The target is a PadR family transcriptional regulator from a Gemmatimonadota bacterium.

Target sequence: MPPKSYLGEFEQMVLLAILQGGSDANALHVRRELETSADRSVSKGAFYTTLDRLEKKGYLTWQARVPDEGRNGLPQRHFRVTPEGLRQLRRSRHAVRRLSRGLDGILDSA

Starting nanobody, numbered sequentially along the chain: QVQLQESGGGLVQAGGSLRLSCAASGSIFGSYIVGWYRQAPGKQREFVAISDKHNDQQAGSVKGRFTISRDNAKNTVYLQMNSLEPEDTAVYYCNVMTDLGHYWGQGTQVTVSA

Here is the predicted structure of the unmutated complex.
């Protein structure tokens, strides 16, 4: 039986960026996290398409939040990684860890 | 591009009801959040009700009295307002949020007399 597909690289980055945002993981914060922490410049189209795909897979969810009065009252989507999304993220990270075993001398730039 | 036009406002006595409509000139299928906001004279615009694919939310001051709904076939969002109070007097605005940003209507006046 073939294994289920793993998360793609960008899917993993998006889920990690959502986790980094905690309770404030709106679209702007997630995109900023990708750009600053992963040095990943991403078009709005690719970003939103990936969010939709991850939601359809059940790996993230969101709820609308109306920000505090000083933010013009405009609603924003706030994202969370689901338990299944976290399980898939861990599965992908475990696979990479296993394949990287013993390679620190090659992969580290020290 | 989405254009929004509100209707259904007017003058009503306290305790009365109104139904606001917001007709969209473009597709709202890509909308993530639809909602109603209001602005009374001298106040900041405030949240009234929003709806997304998961649930509806209402401001505490209108909870149990106002209901948001939508008809995707007609590209229309509704706000049913019951048990109206003079404090509900405001211009009511429709808002639709998509990946491209927020779209606003021009507003419809609701005036509730004592």
């Amino acid at each position: 039986m073939p294994p289920k597909s793993y998360l793609g690289e960008f899917e993993q980055m998006v889920l990690l960026a959502i986790l980094q945002g905690g309770s404030d993981a709106n679209a702007l914060h997630v995109r900023r996290e990708l750009e600053t922490s992963a040095d990943r410049s991403v078009s709005k189209g690719a970003f939103y398409t990936t969010l939709d795909r991850l939601e359809k897979k059940g790996y993230l969810t969101w709820q609308a939040r109306v920000p505090d009065e000083g933010r013009n009252g405009l609603p924003q989507r706030h994202f969370r990684v689901t338990p299944e999304g976290l399980r898939q993220l861990r599965r992908s990270r475990h696979a990479v860890r296993r394949l990287s075993r013993g390679l620190d001398g090659i992969l580290d730039s020290a | 591009q989405v254009q929004l036009q509100e209707s259904g406002g007017g003058l009503v006595q306290a305790g009365g009801s109104l139904r606001l409509s917001c007709a969209a000139s473009g597709s709202i299928f890509g909308s993530y959040i639809v909602g109603w906001y209001r602005q009374a004279p001298g106040k900041q615009r405030e949240f009234v009700a929003i709806s997304d694919k998961h649930n509806d939310q209402q401001a505490g001051s209108v909870k149990g009295r106002f209901t948001i709904s939508r008809d995707n076939a007609k590209n229309t969002v509704y706000l049913q307002m019951n048990s109206l109070e003079p404090e509900d007097t405001a211009v009511y605005y429709c808002n639709v949020m998509t990946d491209l940003g927020h779209y606003w209507g021009q507003g419809t006046q609701v005036t509730v007399s004592a």

All structures and effects described here are model predictions, untested by experiment.

The first mutant has aspartate in place of the binder's Tyr32 (CDR1) and isoleucine in place of Met97 (CDR3). The tyrosine rests against target Trp62 and Arg77, the methionine against Gln76. The pair is predicted to be deleterious, so the starting design remains the running best. No reliable pose emerges, though losing the ring's broad surface may contribute.

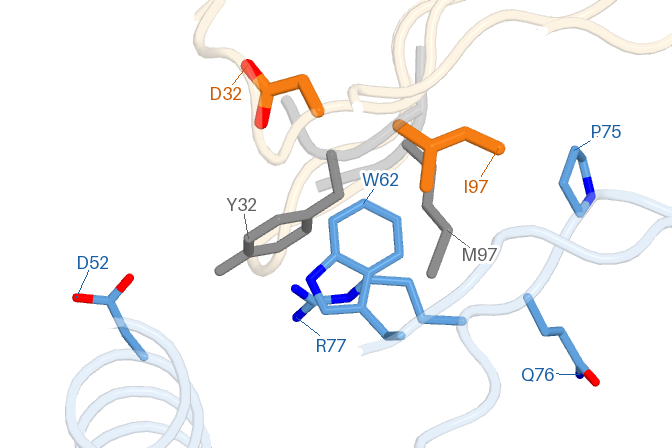
Aspartate 32 and isoleucine 97 near target Trp62, Gln76 and Arg77, with old side chains gray, new ones orange and target residues blue. Here and below, any dashes link polar atoms that lie close in one sampled model; the text goes by what most predictions agree on, which may be fewer bonds.

Next comes glycine in place of Ile50, a CDR2 residue grazing target Ala64 and Val66, with asparagine in place of Asp99, which lies against target Tyr48 from CDR3. The calculation strongly disfavors this mutant and cannot place it with confidence. Removing the isoleucine side chain may leave CDR2 poorly supported.

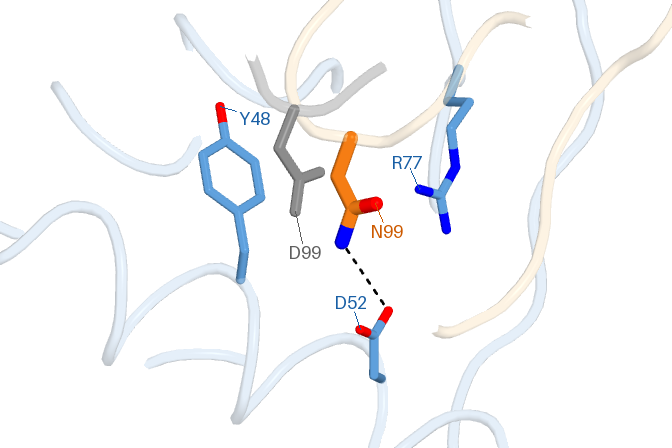
Asparagine in place of Asp99, with target Tyr48, Asp52 and Arg77.

Leucine in place of the binder's Asp52 (CDR2) is paired with proline in place of Asp99. The former aspartate contacts target Trp62 and Ala64 and hydrogen-bonds to the Ala64 backbone; the latter touches Tyr48. The modelled interaction gets much weaker, and the binding mode is uncertain. Leucine cannot make that hydrogen bond and proline could distort CDR3, but their effects are inseparable.

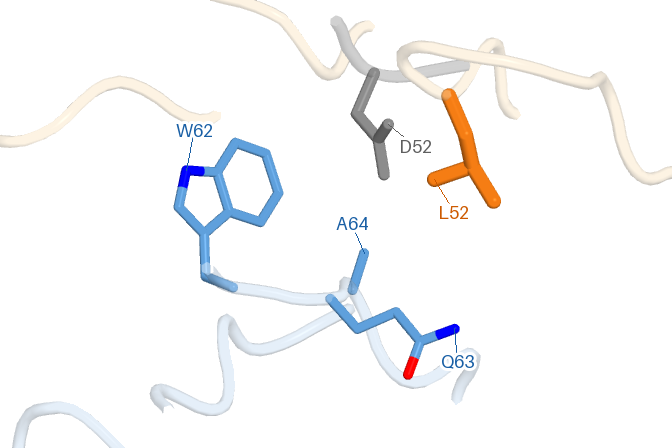
Leucine in place of binder Asp52, with target Trp62, Gln63 and Ala64.

Two CDR2 replacements follow: isoleucine in place of Lys53 and tryptophan in place of Gln57. The lysine forms a salt bridge with target Glu55 and leans on Trp62, while the glutamine hydrogen-bonds to the Ala64 backbone. This is predicted to be very harmful. No dependable pose results, perhaps because two polar anchors go at once.

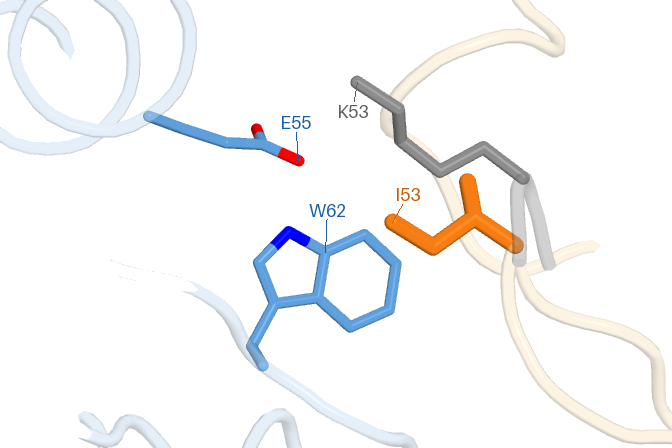
Isoleucine in place of Lys53, with target Glu55 and Trp62.

In CDR3, the next mutant carries arginine in place of Asp99 and tyrosine in place of His102. The aspartate touches target Tyr48; the histidine sits against Leu74 and Pro75, hydrogen-bonding to the Pro75 backbone. The combination is predicted to be beneficial and becomes the running best. Tyr102 preserves the histidine's contacts. Arg99 keeps Tyr48 and adds a hydrogen bond to Thr49 and a salt bridge to target Asp52, which also gains a hydrogen bond from binder Tyr32. Trading a negative charge for a positive one beside this acidic helix residue is the likeliest explanation, though the tyrosine may share the credit.

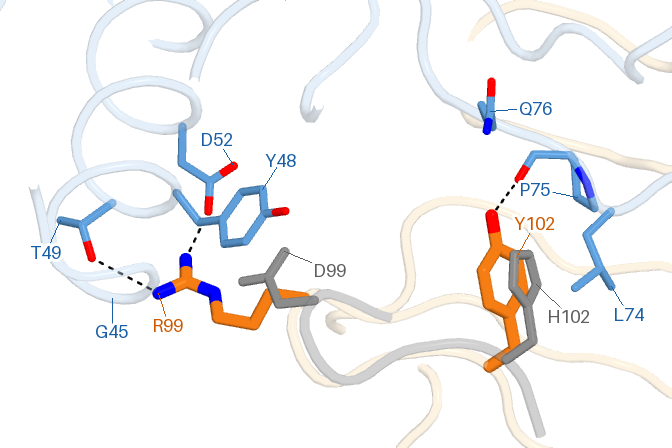
Arginine 99 and tyrosine 102 with target Tyr48, Thr49, Asp52, Leu74 and Pro75.

On that background comes glycine in place of Ile50, which now contacts target Pro75, and histidine in place of Arg99, the partner of Tyr48, Thr49 and Asp52. The predicted effect is severely deleterious. There is no trustworthy pose to inspect, but a shorter, mostly neutral histidine would substitute poorly in the salt bridge, and glycine offers Pro75 no side chain.

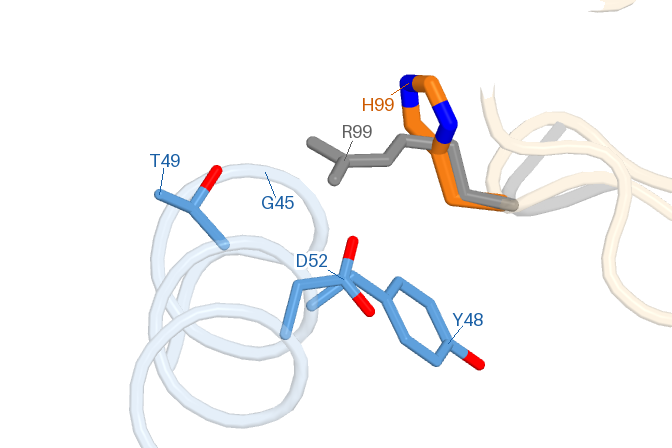
Histidine in place of Arg99, with target Tyr48, Thr49 and Asp52.

Glycine in place of Asn55 (CDR2) and aspartate in place of Leu100 (CDR3) alter two binder residues with no persistent target contact. The calculation favors the pair, and it is carried forward as the running best. Neither new residue engages the target steadily, while binder Tyr32 leaves Trp62 and binder Asp52 loses its hydrogen bond to Ala64. The contacts do not explain the gain; an effect on loop conformation is possible.

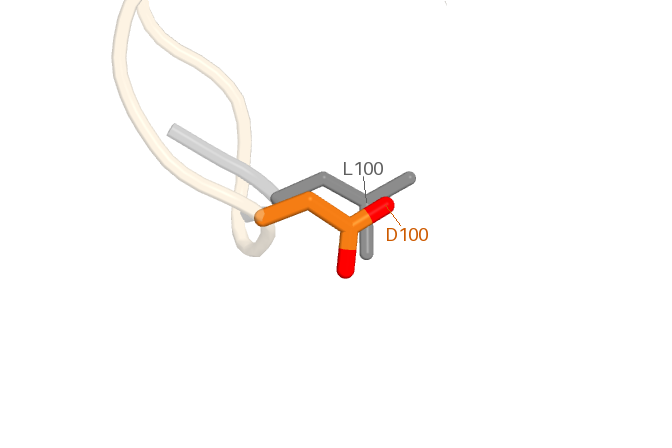
Aspartate in place of Leu100, with no target residue close enough to draw.

The next mutant has threonine in place of Ile33 and valine in place of Arg99. From CDR1 the isoleucine spans target Trp62, Ala64 and Pro75, while the arginine engages Tyr48, Thr49 and Asp52. Here the modelled interaction weakens sharply. Thr33 only brushes the target, Val99 retains just Tyr48, and binder Tyr32 loses its hold on Asp52 and Arg77. A few new contacts elsewhere apparently cannot offset the lost nonpolar surface and charge pairing.

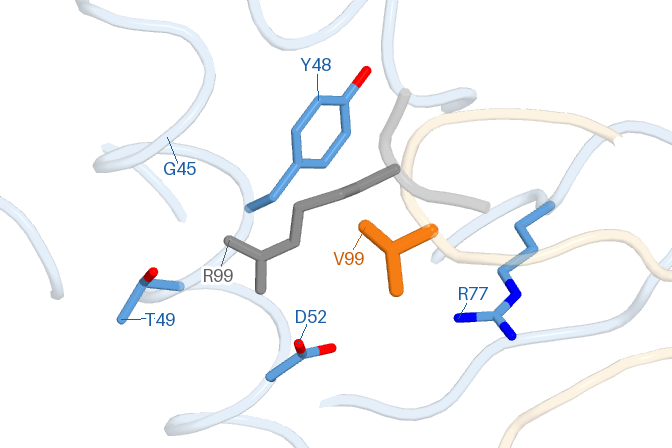
Valine in place of Arg99, with target Tyr48, Thr49, Asp52 and Arg77.

Histidine in place of Tyr32 comes with histidine in place of Tyr102. The first tyrosine hydrogen-bonds to target Asp52 and rests on Arg77; the second covers Leu74 and Pro75 and bonds to the Pro75 backbone. This mutant is strongly disfavored by the calculation. His32 makes no lasting contact, probably for lack of reach. His102 stays against the target loop but misses the backbone hydrogen bond, although it made that bond in the starting design.

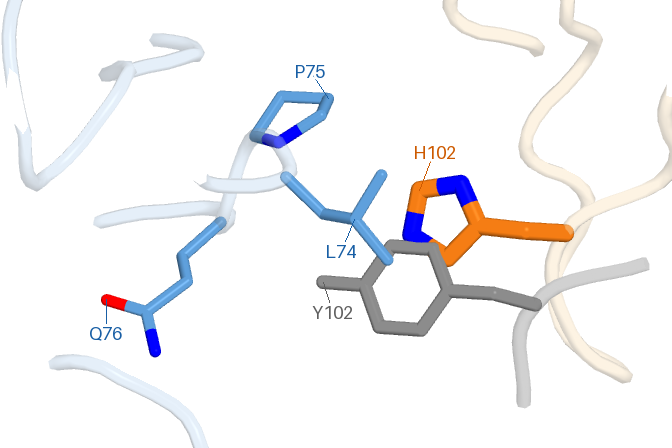
Histidine in place of Tyr102, with target Leu74, Pro75 and Gln76.

The same two tyrosines, with the same partners, change again: arginine in place of Tyr32 and phenylalanine in place of Tyr102. The result is predicted to be harmful. Arg32 forms a salt bridge with target Asp52 but brings its positive charge close to Arg77, which may cancel the benefit. Phe102 still covers Leu74 and Pro75, but has no hydroxyl and loses the backbone hydrogen bond.

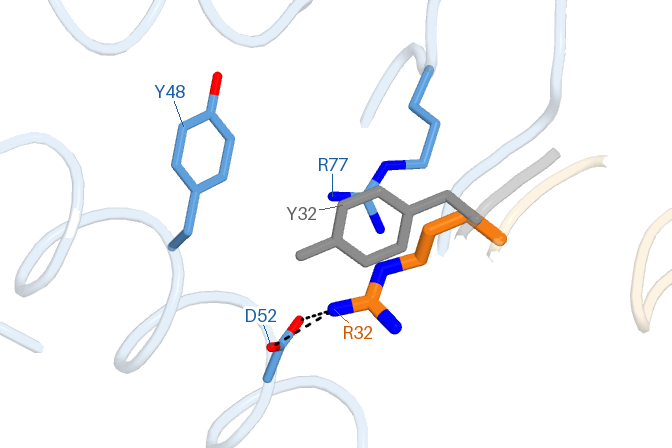
Arginine in place of Tyr32, with target Tyr48, Asp52 and Arg77.

Leucine in place of Gln57 accompanies phenylalanine in place of Tyr102. The original residues hydrogen-bond to the target backbone, at Ala64 and Pro75 respectively. The modelled interaction gets weaker. Both bonds disappear: Leu57 merely skims Val66, and Phe102 keeps only its nonpolar contacts. Exposed backbone groups here seem to reward polar partners.

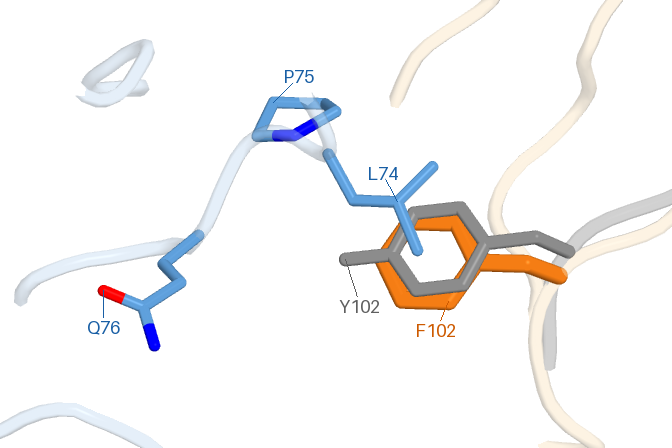
Phenylalanine in place of Tyr102, with target Leu74, Pro75 and Gln76.

Another mutant puts glutamate in place of His54 (CDR2) and phenylalanine in place of Arg99. The histidine lies on target Trp62 and bonds to its backbone; the arginine contacts Tyr48, Thr49 and Asp52. A large deleterious effect is predicted. Glu54 abandons Trp62 for Gln63 and a hydrogen bond to Thr61. Phe99 nestles among Tyr48, Asp52, Arg77 and Phe79, its backbone bonding to Tyr48, but the salt bridge goes, as do binder Tyr32's contacts. Broader packing apparently does not compensate for leaving target Asp52 without its polar partners.

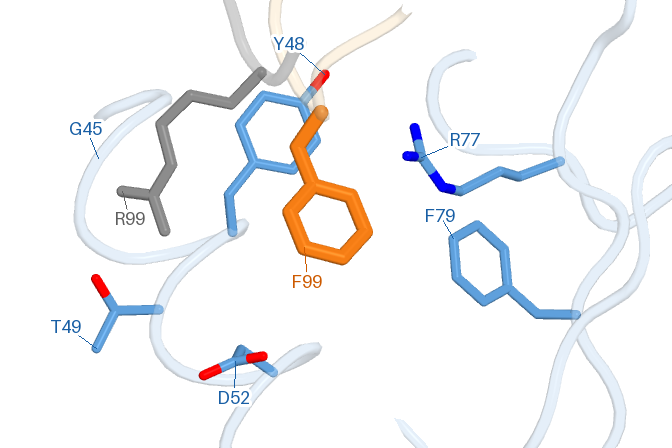
Phenylalanine in place of Arg99, with target Tyr48, Asp52, Arg77 and Phe79.

Tyrosine in place of Ile33 and tyrosine in place of Ile50 enlarge two residues that touch target Pro75, the first also meeting Trp62 and Ala64. The calculation weighs heavily against this mutant and settles on no convincing pose. Two rings may be too bulky for the space the isoleucines fill.

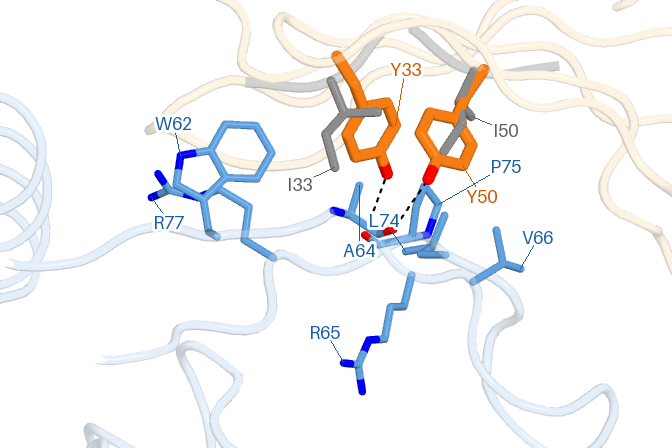
Tyrosines 33 and 50 with target Trp62, Ala64, Val66 and Pro75.

Next is leucine in place of Lys53, which pairs with target Glu55 and touches Trp62, together with phenylalanine in place of Tyr102, the partner of Leu74 and Pro75. These replacements are predicted to be deleterious. Leu53 hardly reaches Glu55 and cannot form a salt bridge, while Phe102 again lacks the backbone hydrogen bond. Either loss could account for the decline.

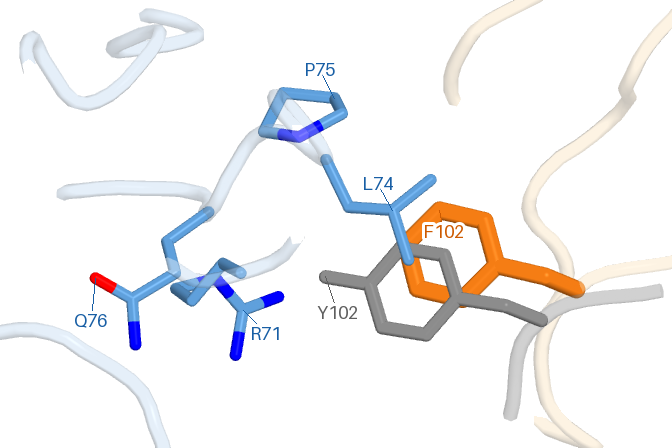
Phenylalanine in place of Tyr102, with target Arg71, Leu74 and Pro75.

Tryptophan in place of Ile50 is combined with tryptophan in place of Met97. The isoleucine sits against target Pro75, and the methionine lightly touches Pro75 and Arg77. The modelled interaction becomes far weaker, with no well-defined pose. Crowding around Pro75 is a plausible cause.

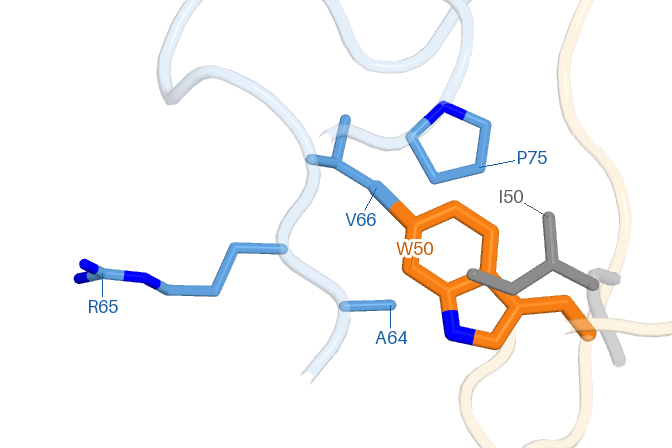
Tryptophan in place of Ile50, with target Ala64, Val66 and Pro75.

In CDR2, phenylalanine in place of the binder's Asp52 comes with tyrosine in place of His54. Both old residues contact target Trp62, and the histidine also bonds to its backbone. The pair is predicted to be helpful and becomes the running best. Phe52 lies along Trp62, Gln63 and Ala64. Tyr54 gives up the backbone bond but rests on Trp62 and Glu55 and hydrogen-bonds to the latter. Binder Tyr32 returns to Trp62 as Lys53 leaves it. The exposed tryptophan and its strand probably suit broad aromatic faces, and binder Asp52 had already lost its hydrogen bond, so replacing it may cost little.

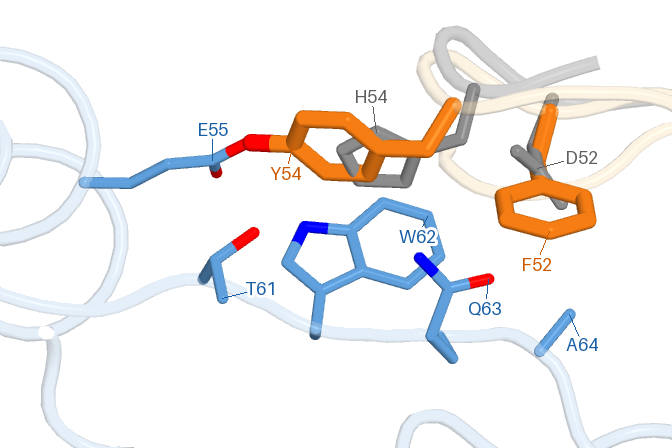
Phenylalanine 52 and tyrosine 54 with target Glu55, Trp62, Gln63 and Ala64.

Aspartate in place of Gly30 and glycine in place of Ser31 change two CDR1 residues that have no regular contact with the target. The calculation disfavors them. Asp30 finds no partner and Gly31 only grazes Trp62 and Arg77, while neighboring binder Tyr32 loses target Asp52, Trp62 and Arg77. Moving the glycine may reshape the loop that positions this tyrosine.

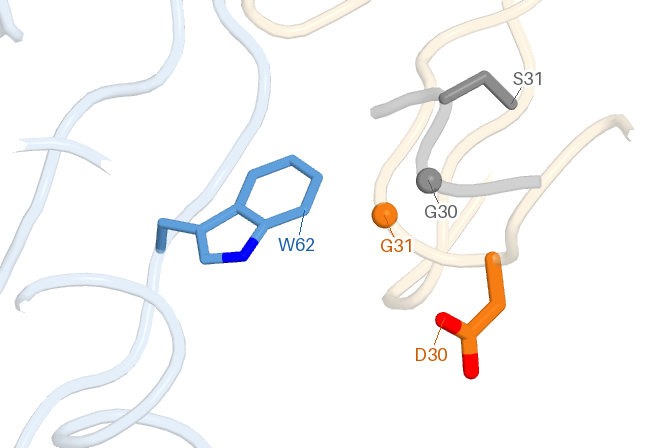
Aspartate 30 and glycine 31 near target Trp62, with the old binder laid onto the new pose.

Threonine in place of Tyr32 is paired with asparagine in place of Tyr54. Both tyrosines rest on target Trp62; the first also engages Asp52 and Arg77, the second Glu55. This is predicted to be highly deleterious. Thr32 has no stable contact, Asn54 makes only a hydrogen bond to the Trp62 backbone, and binder Gln57 loses its bond to Ala64. Small polar side chains seem unable to both cover the tryptophan and reach the acidic residues.

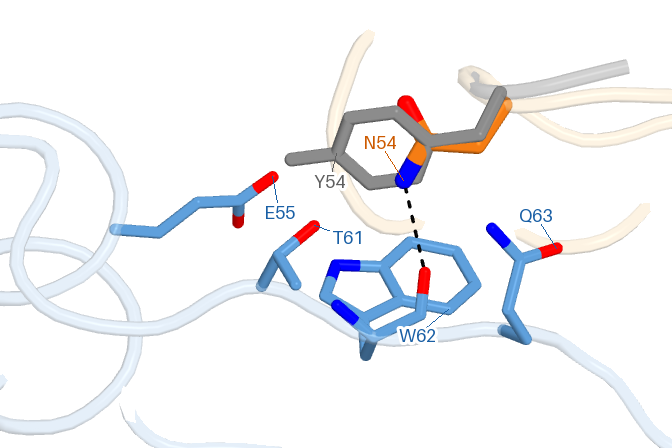
Asparagine in place of Tyr54, with target Glu55, Thr61 and Trp62.

The best design overall therefore carries Phe52, Tyr54, Gly55, Arg99, Asp100 and Tyr102. The calculation favors it strongly over the start and models its interface with confidence.

Final sequence: QVQLQESGGGLVQAGGSLRLSCAASGSIFGSYIVGWYRQAPGKQREFVAISFKYGDQQAGSVKGRFTISRDNAKNTVYLQMNSLEPEDTAVYYCNVMTRDGYYWGQGTQVTVSA

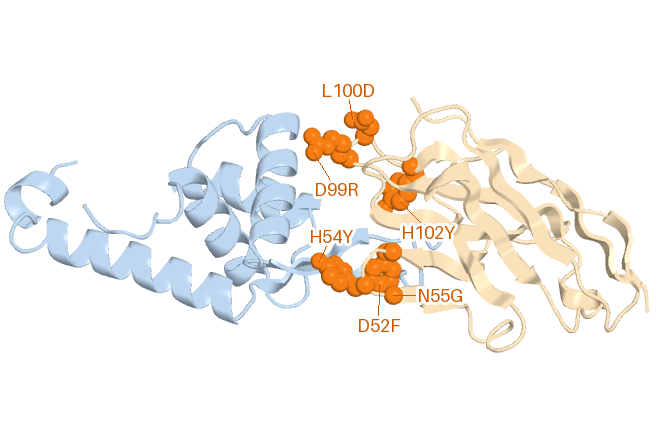
The final complex, with the target pale blue, the binder pale orange and the side chains that differ from the start as orange spheres.

Since every mutant carries two replacements, preferences at single positions remain inferences. Against the target's acidic helix, the predictions favor long, positively charged side chains: binder Arg99 for Asp52, also lying against Tyr48, and Lys53 for Glu55. Around target Trp62 they favor aromatic rings at binder positions 32, 52 and 54, with tyrosines at 32 and 54 also hydrogen-bonding to the helix's acids. Medium-sized nonpolar residues suit the middle: binder Ile33 and Ile50 at Pro75, and Met97 at Arg77. The target backbone takes hydrogen bonds from Gln57 at Ala64, Tyr102 at Pro75 and framework Tyr37 at Gly73, while framework Phe47 and Trp104 cover Val66 and Leu74.

The predictions argue against giving up either salt bridge, shrinking the tyrosines, removing the hydroxyl at binder position 102, or putting glycine or a large ring at 50. They also suggest avoiding a positive charge at 32, beside target Arg77, and disturbing the CDR1 residues just before it.